Engineer: A helical tyrosine sits among the hydrophobic and charged side chains of this site on our target, a SHOCT domain-containing protein from the Terrabacteria group. The binder is a nanobody.

The target sequence is: MKISGPQDREPTAQELQELEKLKAIIERTIADGKLTKAEFTRIKNVIRADNKVTFEEMRLVTTLIYEKIEIGELVWVWD

The starting nanobody is: QVQLQESGGGLVQPGGSLRLSCAASGTLTKYTALGWYRQAPGKERELVASIFGKSPILYAESVEGRFTISRDNVKNTLYLQMNSLKPEDTAMYYCRDEKKESWGQGTQVTVSS

A model of the two together, with the target as the first chain:
């Protein structure tokens, strides 16, 4: 991963483990091509569980959720 | 490609308020995902808030209730209203298009008595 901000670094082993857990949760949640408000709230709670949200976690949200919504592979279900 | 420029940082006393601005050079659309990040000295970059379309806004737990992210599509500007500032909010603040690999230069926020 290349970051042009104040500091570049590689993720730690613990961060990689948490990223894999988050990825799996998101993939299971969006498997039917739909994402509800409640499901997104659960994903947010997972992201915030360690009292910070890293750039790497947001990259997963961007690639697995936001980009898929943009190309029509995933749709929001809002009431 | 949207380019982003941060402004509005400064020195403020604890309990004070600041509003950060992020001017975009291109047109913001409903598919433009935007975020504010911060990095304190000796610490890692962390998300402060992220906004995408009509989705629920994602705030870091440490700022929820005190900070508000918003965007003005007419002015092509992303905002971060920061209230009840604390010394631990001291950091360089960056706005970001969440789909891009690059960061801006940032704007410094210093909360000190």
């Amino acid at each position: 991963m290349k970051i042009s901000g104040p500091q570049d670094r590689e993720p730690t082993a613990q961060e990689l483990q948490e990223l894999e857990k988050l990825k799996a949760i998101i993939e299971r949640t969006i498997a039917d091509g739909k994402l509800t408000k409640a499901e997104f709230t659960r994903i947010k709670n997972v992201i915030r569980a360690d009292n910070k949200v890293t750039f790497e976690e947001m990259r997963l949200v961007t690639t697995l959720i936001y980009e898929k919504i943009e190309i029509g592979e995933l749709v929001w279900v809002w009431d | 490609q949207v380019q982003l420029q941060e402004s509005g940082g400064g020195l403020v006393q604890p309990g004070g308020s600041l509003r950060l601005s992020c001017a975009a050079s291109g047109t913001l659309t409903k598919y433009t995902a935007l975020g504010w990040y911060r990095q304190a000295p000796g610490k890692e970059r962390e998300l402060v808030a992220s906004i995408f379309g009509k989705s629920p806004i994602l705030y870091a737990e440490s700022v929820e209730g005190r900070f508000t992210i918003s965007r003005d599509n007419v002015k092509n500007t992303l905002y971060l209203q920061m209230n009840s500032l604390k010394p631990e909010d001291t950091a360089m603040y960056y706005c970001r298009d969440e789909k891009k690999e690059s960061w801006g230069q940032g704007t410094q926020v210093t909360v000190s008595s």

How do they meet?

Analyst: Every structure and outcome here is predicted, and none is measured. Numbering runs sequentially along each chain, without an antibody scheme. The binder's CDR1 and CDR2 loops cover target Y66, I69, F40 and K44. Its framework and CDR3 surround target F55, and salt bridges are spread around the interface.

Engineer: The first round changes the binder from S to D at position 55. What happens?

Analyst: The mutation is predicted to be neutral. Neither serine nor aspartate keeps a lasting contact with the target from this CDR2 position, so the new charge apparently has little to act on. The starting design remains the running best.

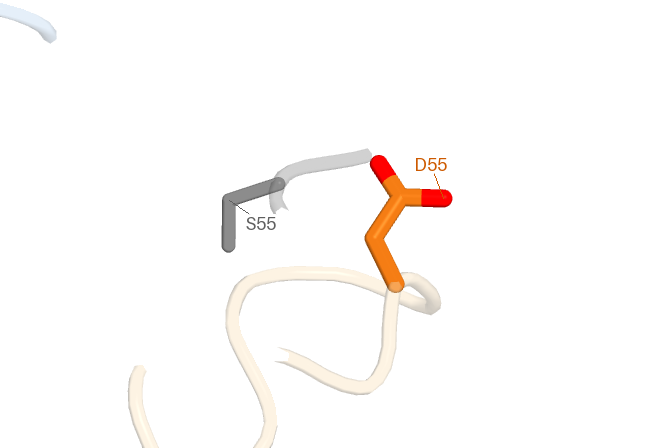
S to D at position 55, with the old binder overlaid on the new pose, the old side chain gray, the new one orange, and no target residue near enough to appear in blue. Each close-up shows one of several predicted models, with close polar atoms joined by dashes; some don't hold up in repeat predictions, and the text doesn't count them.

Engineer: What about Y to F at position 31 with L to D at position 58?

Analyst: The modelled interaction gets much weaker. Binder Y31 originally rests against target I69 and E70, and binder L58 against target K44 and R48. The mutant has no reliable placement, so its contacts cannot be read. Losing leucine's nonpolar surface may contribute, but the mutations cannot be separated here.

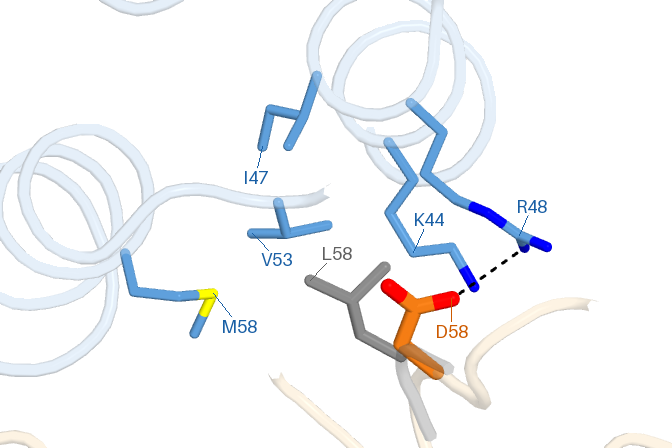
L to D at position 58, with target K44, I47, R48, V53 and M58.

Engineer: And Y to E at position 31 with S to V at position 50?

Analyst: This pair is predicted to be severely damaging, again with no dependable pose. Glutamate would put a negative charge where the ring meets target E70, and valine would add bulk where serine just grazes target M58 and Y66. Either could be responsible.

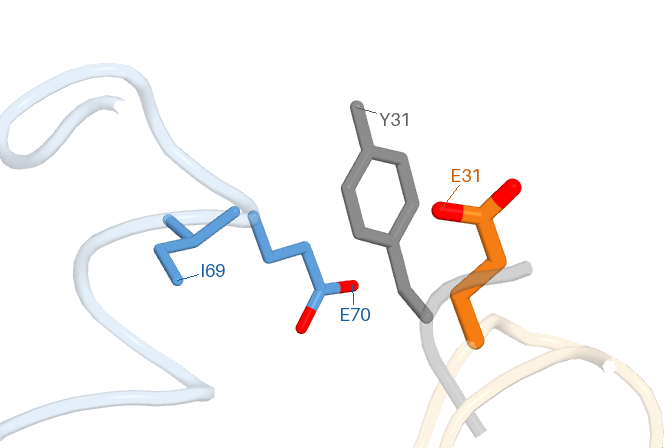
Y to E at position 31, with target I69 and E70.

Engineer: How does S to G at position 50 fare alongside S to T at position 55?

Analyst: The predicted effect is probably negative. Glycine still brushes target M58 but no longer Y66, and threonine finds no stable partner. The binder shifts: its A33 moves from target Y66 to T62, and despite some new packing, the salt bridges to target E70 and R59 disappear. That may explain the result, and neither mutation is kept.

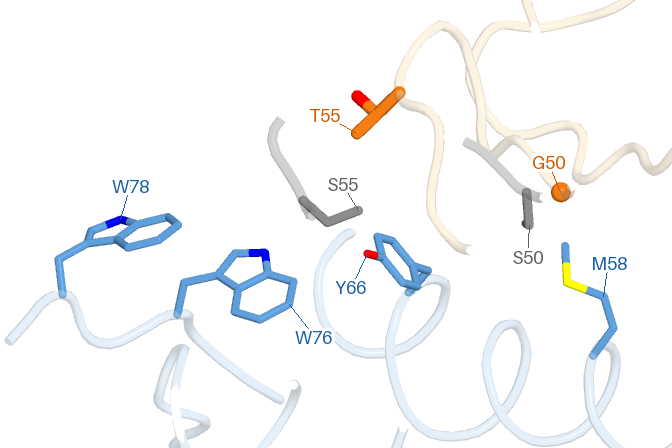
S to G at position 50 and S to T at position 55, with target M58, Y66, W76 and W78.

Engineer: What does L to I at position 58 do?

Analyst: It is predicted to improve binding. Leucine lies against target K44 and R48, whereas isoleucine keeps K44 and trades R48 for target F40 and M58. Branching closer to the backbone seems to direct the same nonpolar bulk toward more hydrophobic partners. This becomes the running best.

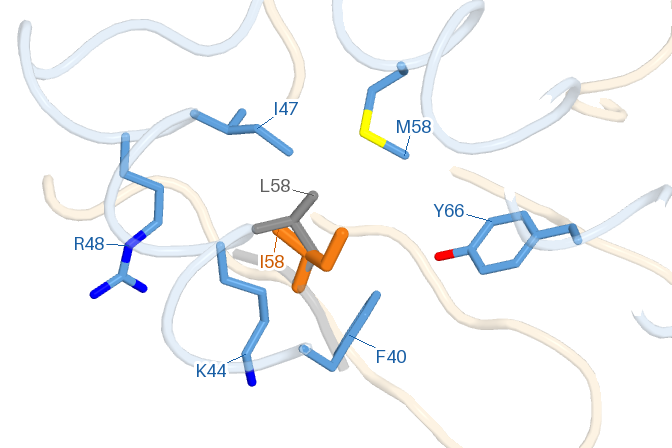
L to I at position 58, with target F40, K44, R48 and M58.

Engineer: Next is F to Y at position 52.

Analyst: The modelled interaction gets weaker. Phenylalanine contacts target Y66, I69 and W76. Tyrosine stays against Y66 and hydrogen bonds to its backbone, but gives up the others. New packing appears elsewhere, while binder Y31 loses target I69 and binder I57 loses its backbone hydrogen bond to target K44. Accommodating the hydroxyl seems to cost more than it returns.

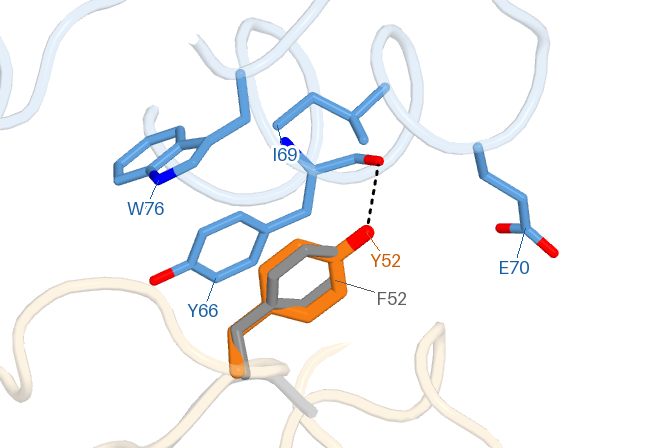
F to Y at position 52, with target Y66, I69, E70 and W76.

Engineer: And Y to F at position 31 by itself?

Analyst: That is predicted to impair binding. Both rings lie against target I69 and E70, and binder K99 even gains contact with target T62. The hydroxyl appears to matter, but the contacts do not show why.

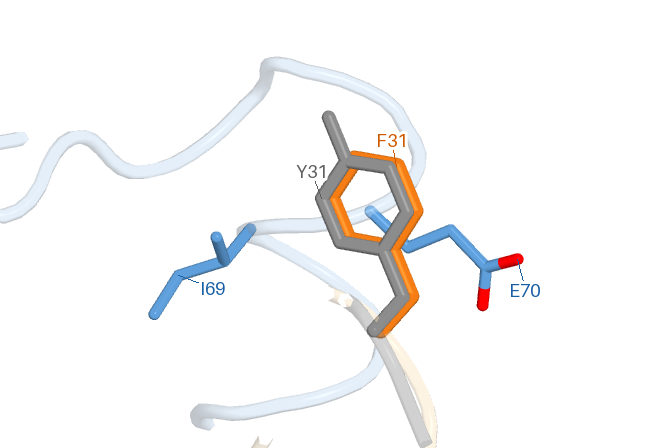
Y to F at position 31, with target I69 and E70.

Engineer: This round combines S to R at position 55 with R to S at position 96.

Analyst: Together they are predicted to be tolerated, leaving the running best unchanged. Binder R55 settles against target W78, which serine only skims, while binder S96 keeps little of arginine's contact with target F55. Binder E98 picks up F55, and the CDR3 backbone hydrogen bonds to target R59, but binder F52 loses target I69. The gains and losses plausibly cancel.

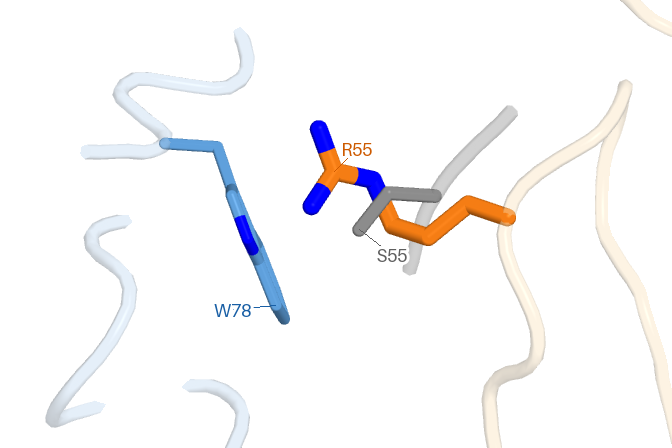
S to R at position 55, with target W78.

Engineer: What comes of Y to N at position 31?

Analyst: The predicted effect is strongly negative. Asparagine still reaches target E70 but loses I69. A short polar amide is presumably a poor substitute for a broad ring against that hydrophobic side chain.

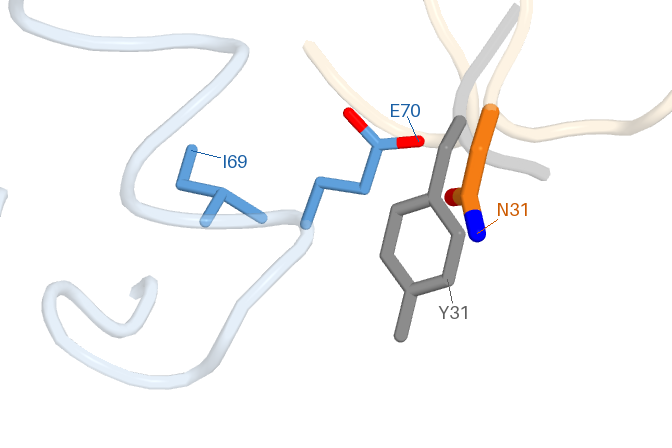
Y to N at position 31, with target I69 and E70.

Engineer: How about P to M at position 56 with I to M at position 58?

Analyst: The modelled interaction is about as strong as before, so the pair is not carried forward. At binder position 56, methionine keeps target F40 and W76, drops W78 and adds Y66 and I69. At binder position 58, it keeps target K44 and M58 but exchanges F40 for I47. Both mutations could be silent, or they could offset each other.

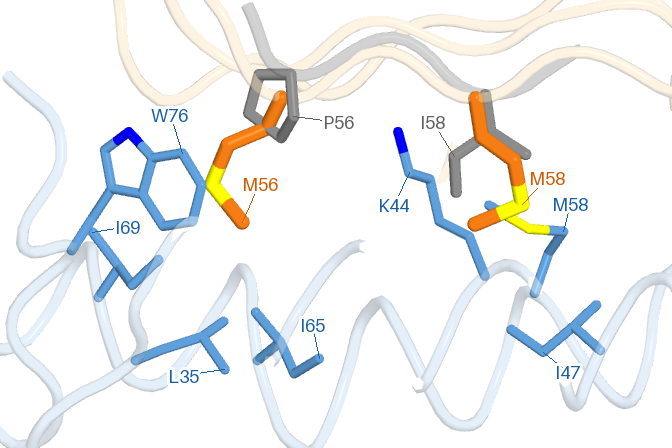
P to M at position 56 and I to M at position 58, with target K44, I47, M58, I69 and W76.

Engineer: Then what about P to M at position 56 alone?

Analyst: It is predicted to be beneficial, and it joins I58 in the running best. The longer, flexible side chain again trades target W78 for Y66 and I69 while holding F40 and W76, likely filling this hydrophobic patch better than proline. The comparison suggests that methionine at binder position 58 cancels this gain in the previous round.

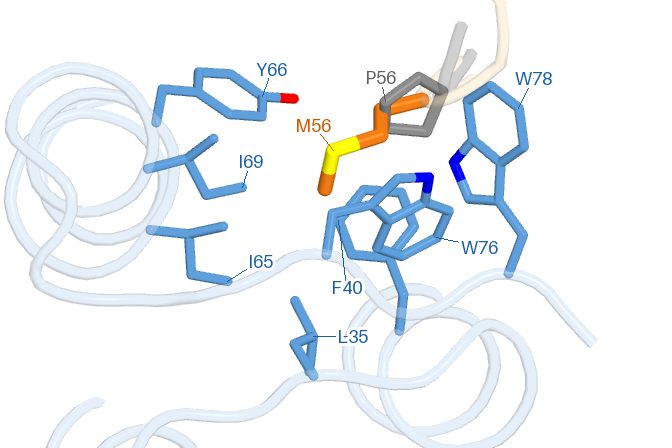
P to M at position 56, with target F40, Y66, I69, W76 and W78.

Engineer: On that background, what does I to L at position 58 give?

Analyst: The reversal is predicted to be deleterious. Isoleucine now touches target F40, K44, I47 and M58, and leucine retains only K44. Since the two are the same size, shape is the likely reason.

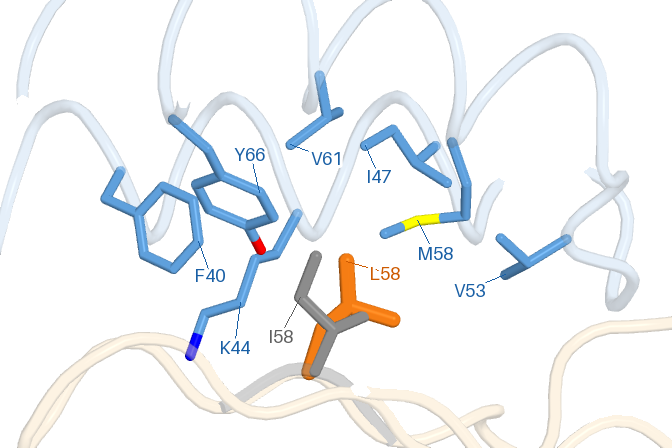
I to L at position 58, with target F40, K44, I47 and M58.

Engineer: And I to T at position 58?

Analyst: The modelled interaction gets weaker. Threonine branches like isoleucine but is smaller and polar, and it too retains only target K44. The framework also rearranges: binder L47 exchanges its backbone pairing with target V53 for a hydrogen bond to T54, and binder Y59 loses its backbone bond to target R48. Branching alone seems insufficient.

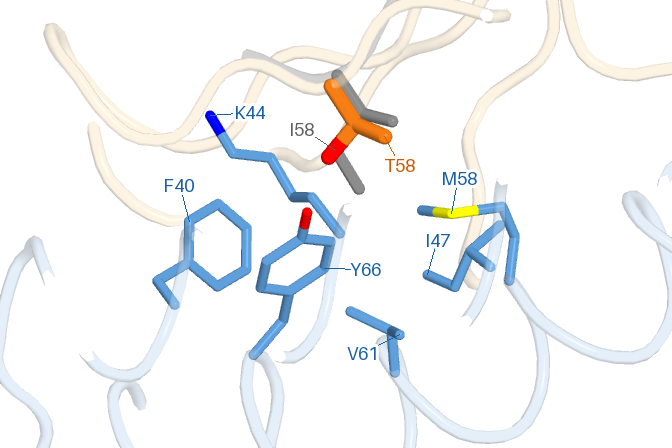
I to T at position 58, with target F40, K44, I47 and M58.

Engineer: What about I to V at position 58?

Analyst: Valine is predicted to impair binding. It preserves contact with target F40 and K44 but loses I47 and M58. Isoleucine's extra carbon apparently supplies the reach, and it stays in the running best.

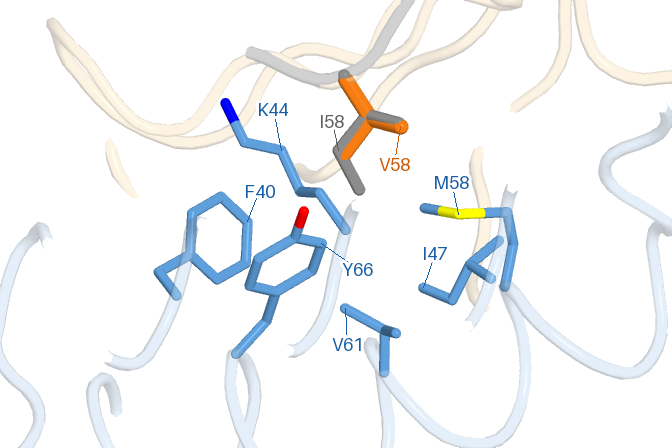
I to V at position 58, with target F40, K44, I47 and M58.

Engineer: Next come S to H at position 55 and S to N at position 102.

Analyst: The combination is predicted to be neutral and is not kept. Histidine replaces serine's hydrogen bond to target W76 with packing against W78, perhaps an even trade. Binder position 102, in CDR3, has no persistent target contact with either side chain.

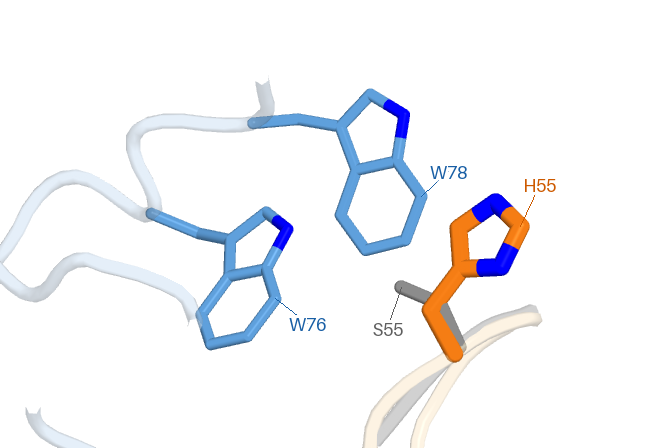
S to H at position 55, with target W76 and W78.

Engineer: What happens with S to L at position 50?

Analyst: It is predicted to be highly damaging. Serine only grazes target M58 and Y66, while leucine presses against both. Added hydrophobic contact looks attractive, so the contacts alone do not explain this. One inference is that the space is too tight for leucine to fit comfortably.

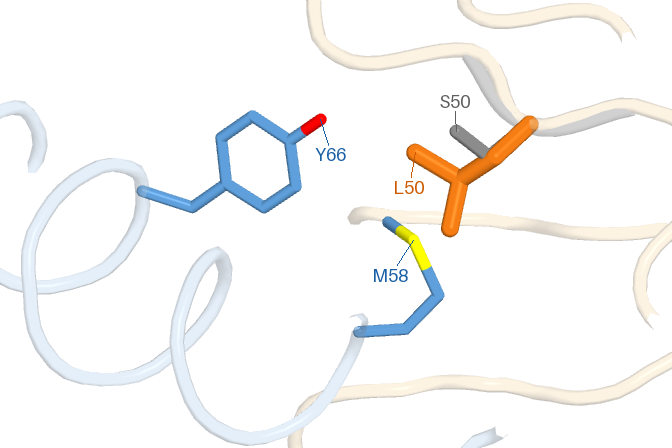
S to L at position 50, with target M58 and Y66.

Engineer: And S to Y at position 50?

Analyst: The modelled interaction gets far weaker. Tyrosine meets target M58 and Y66 more fully and hydrogen bonds to T62. However, binder A33 loses target Y66, and binder I57 loses its backbone bond to target K44. The ring may wedge the neighbouring surfaces apart.

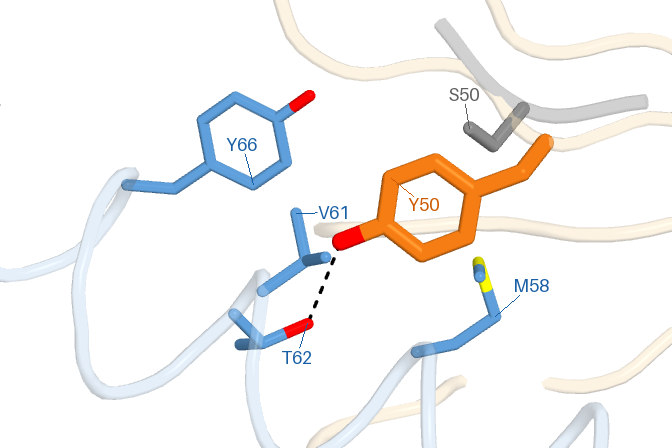
S to Y at position 50, with target M58, V61, T62 and Y66.

Engineer: How does S to I at position 50 fare?

Analyst: Its predicted effect is strongly negative. Isoleucine lies against target M58, but binder M56 loses target Y66, binder R96 loses target F55, and binder L47 no longer pairs with the backbone of target V53. As with leucine and tyrosine, extra bulk seems to spoil the overall fit, so serine stays.

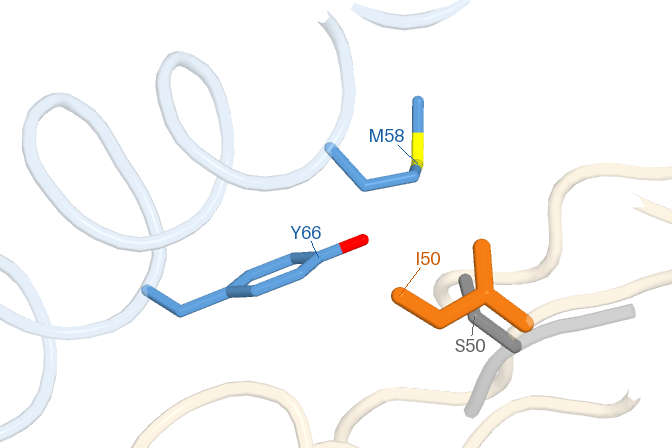
S to I at position 50, with target M58 and Y66.

Engineer: What about K to E at position 54 with R to K at position 96?

Analyst: The pair is predicted to be advantageous and enters the running best. Binder position 54 has no lasting target contact before or after. Lysine at position 96 rests on target F55 as arginine does, and binder E98 gains contact with target M58. A small CDR3 adjustment or the altered charge could help, but neither mutation can be credited alone.

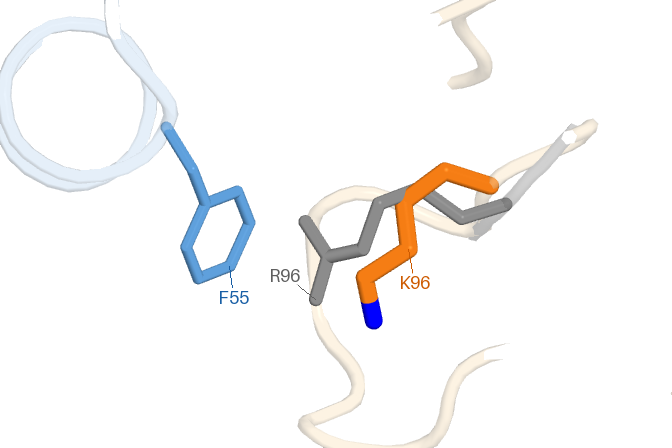
R to K at position 96, with target F55.

Engineer: Which design is best overall?

Analyst: That one, and its modelled interaction is far stronger than the starting design's. It carries K to E at position 54, P to M at position 56, L to I at position 58 and R to K at position 96.

Its sequence is: QVQLQESGGGLVQPGGSLRLSCAASGTLTKYTALGWYRQAPGKERELVASIFGESMIIYAESVEGRFTISRDNVKNTLYLQMNSLKPEDTAMYYCKDEKKESWGQGTQVTVSS

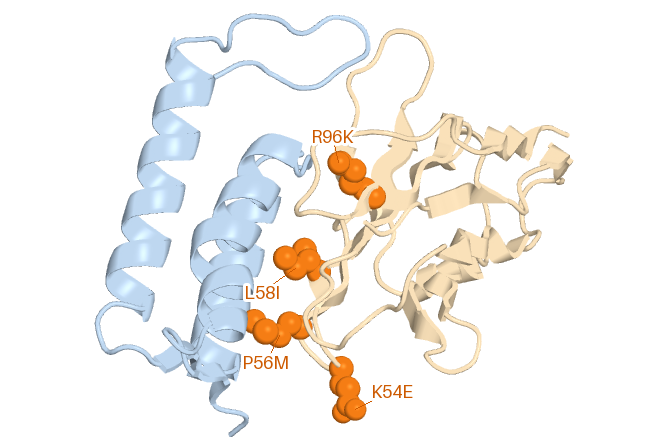
The whole final complex, with the target pale blue, the binder pale orange and the side chains that differ from the start as orange spheres.

Engineer: So what does this target want from a binder?

Analyst: The predictions favor carefully shaped hydrophobic side chains in CDR2: isoleucine at position 58 against target F40, K44 and M58, methionine at 56 across target F40, Y66, I69 and W76, and phenylalanine at 52 beside target Y66 and I69. They also favor tyrosine at binder position 31, a small serine at 50, and binder E54 and K96 as a pair. Binder position 55 appears comparatively permissive.

Around that core, binder Y37, K96 and W103 surround target F55, and binder L47 pairs with the backbone of target V53. Salt bridges link binder E44 to target R9 and K52, binder E64 to target R48, binder K99 to target E70, and binder E101 to target R59, though no round mutates these bridging residues.

The predictions argue against bulk at binder position 50, an added hydroxyl at 52, replacing the tyrosine at 31, and shorter or differently branched side chains at 58. They favor a new contact only when the surrounding interface can accommodate it.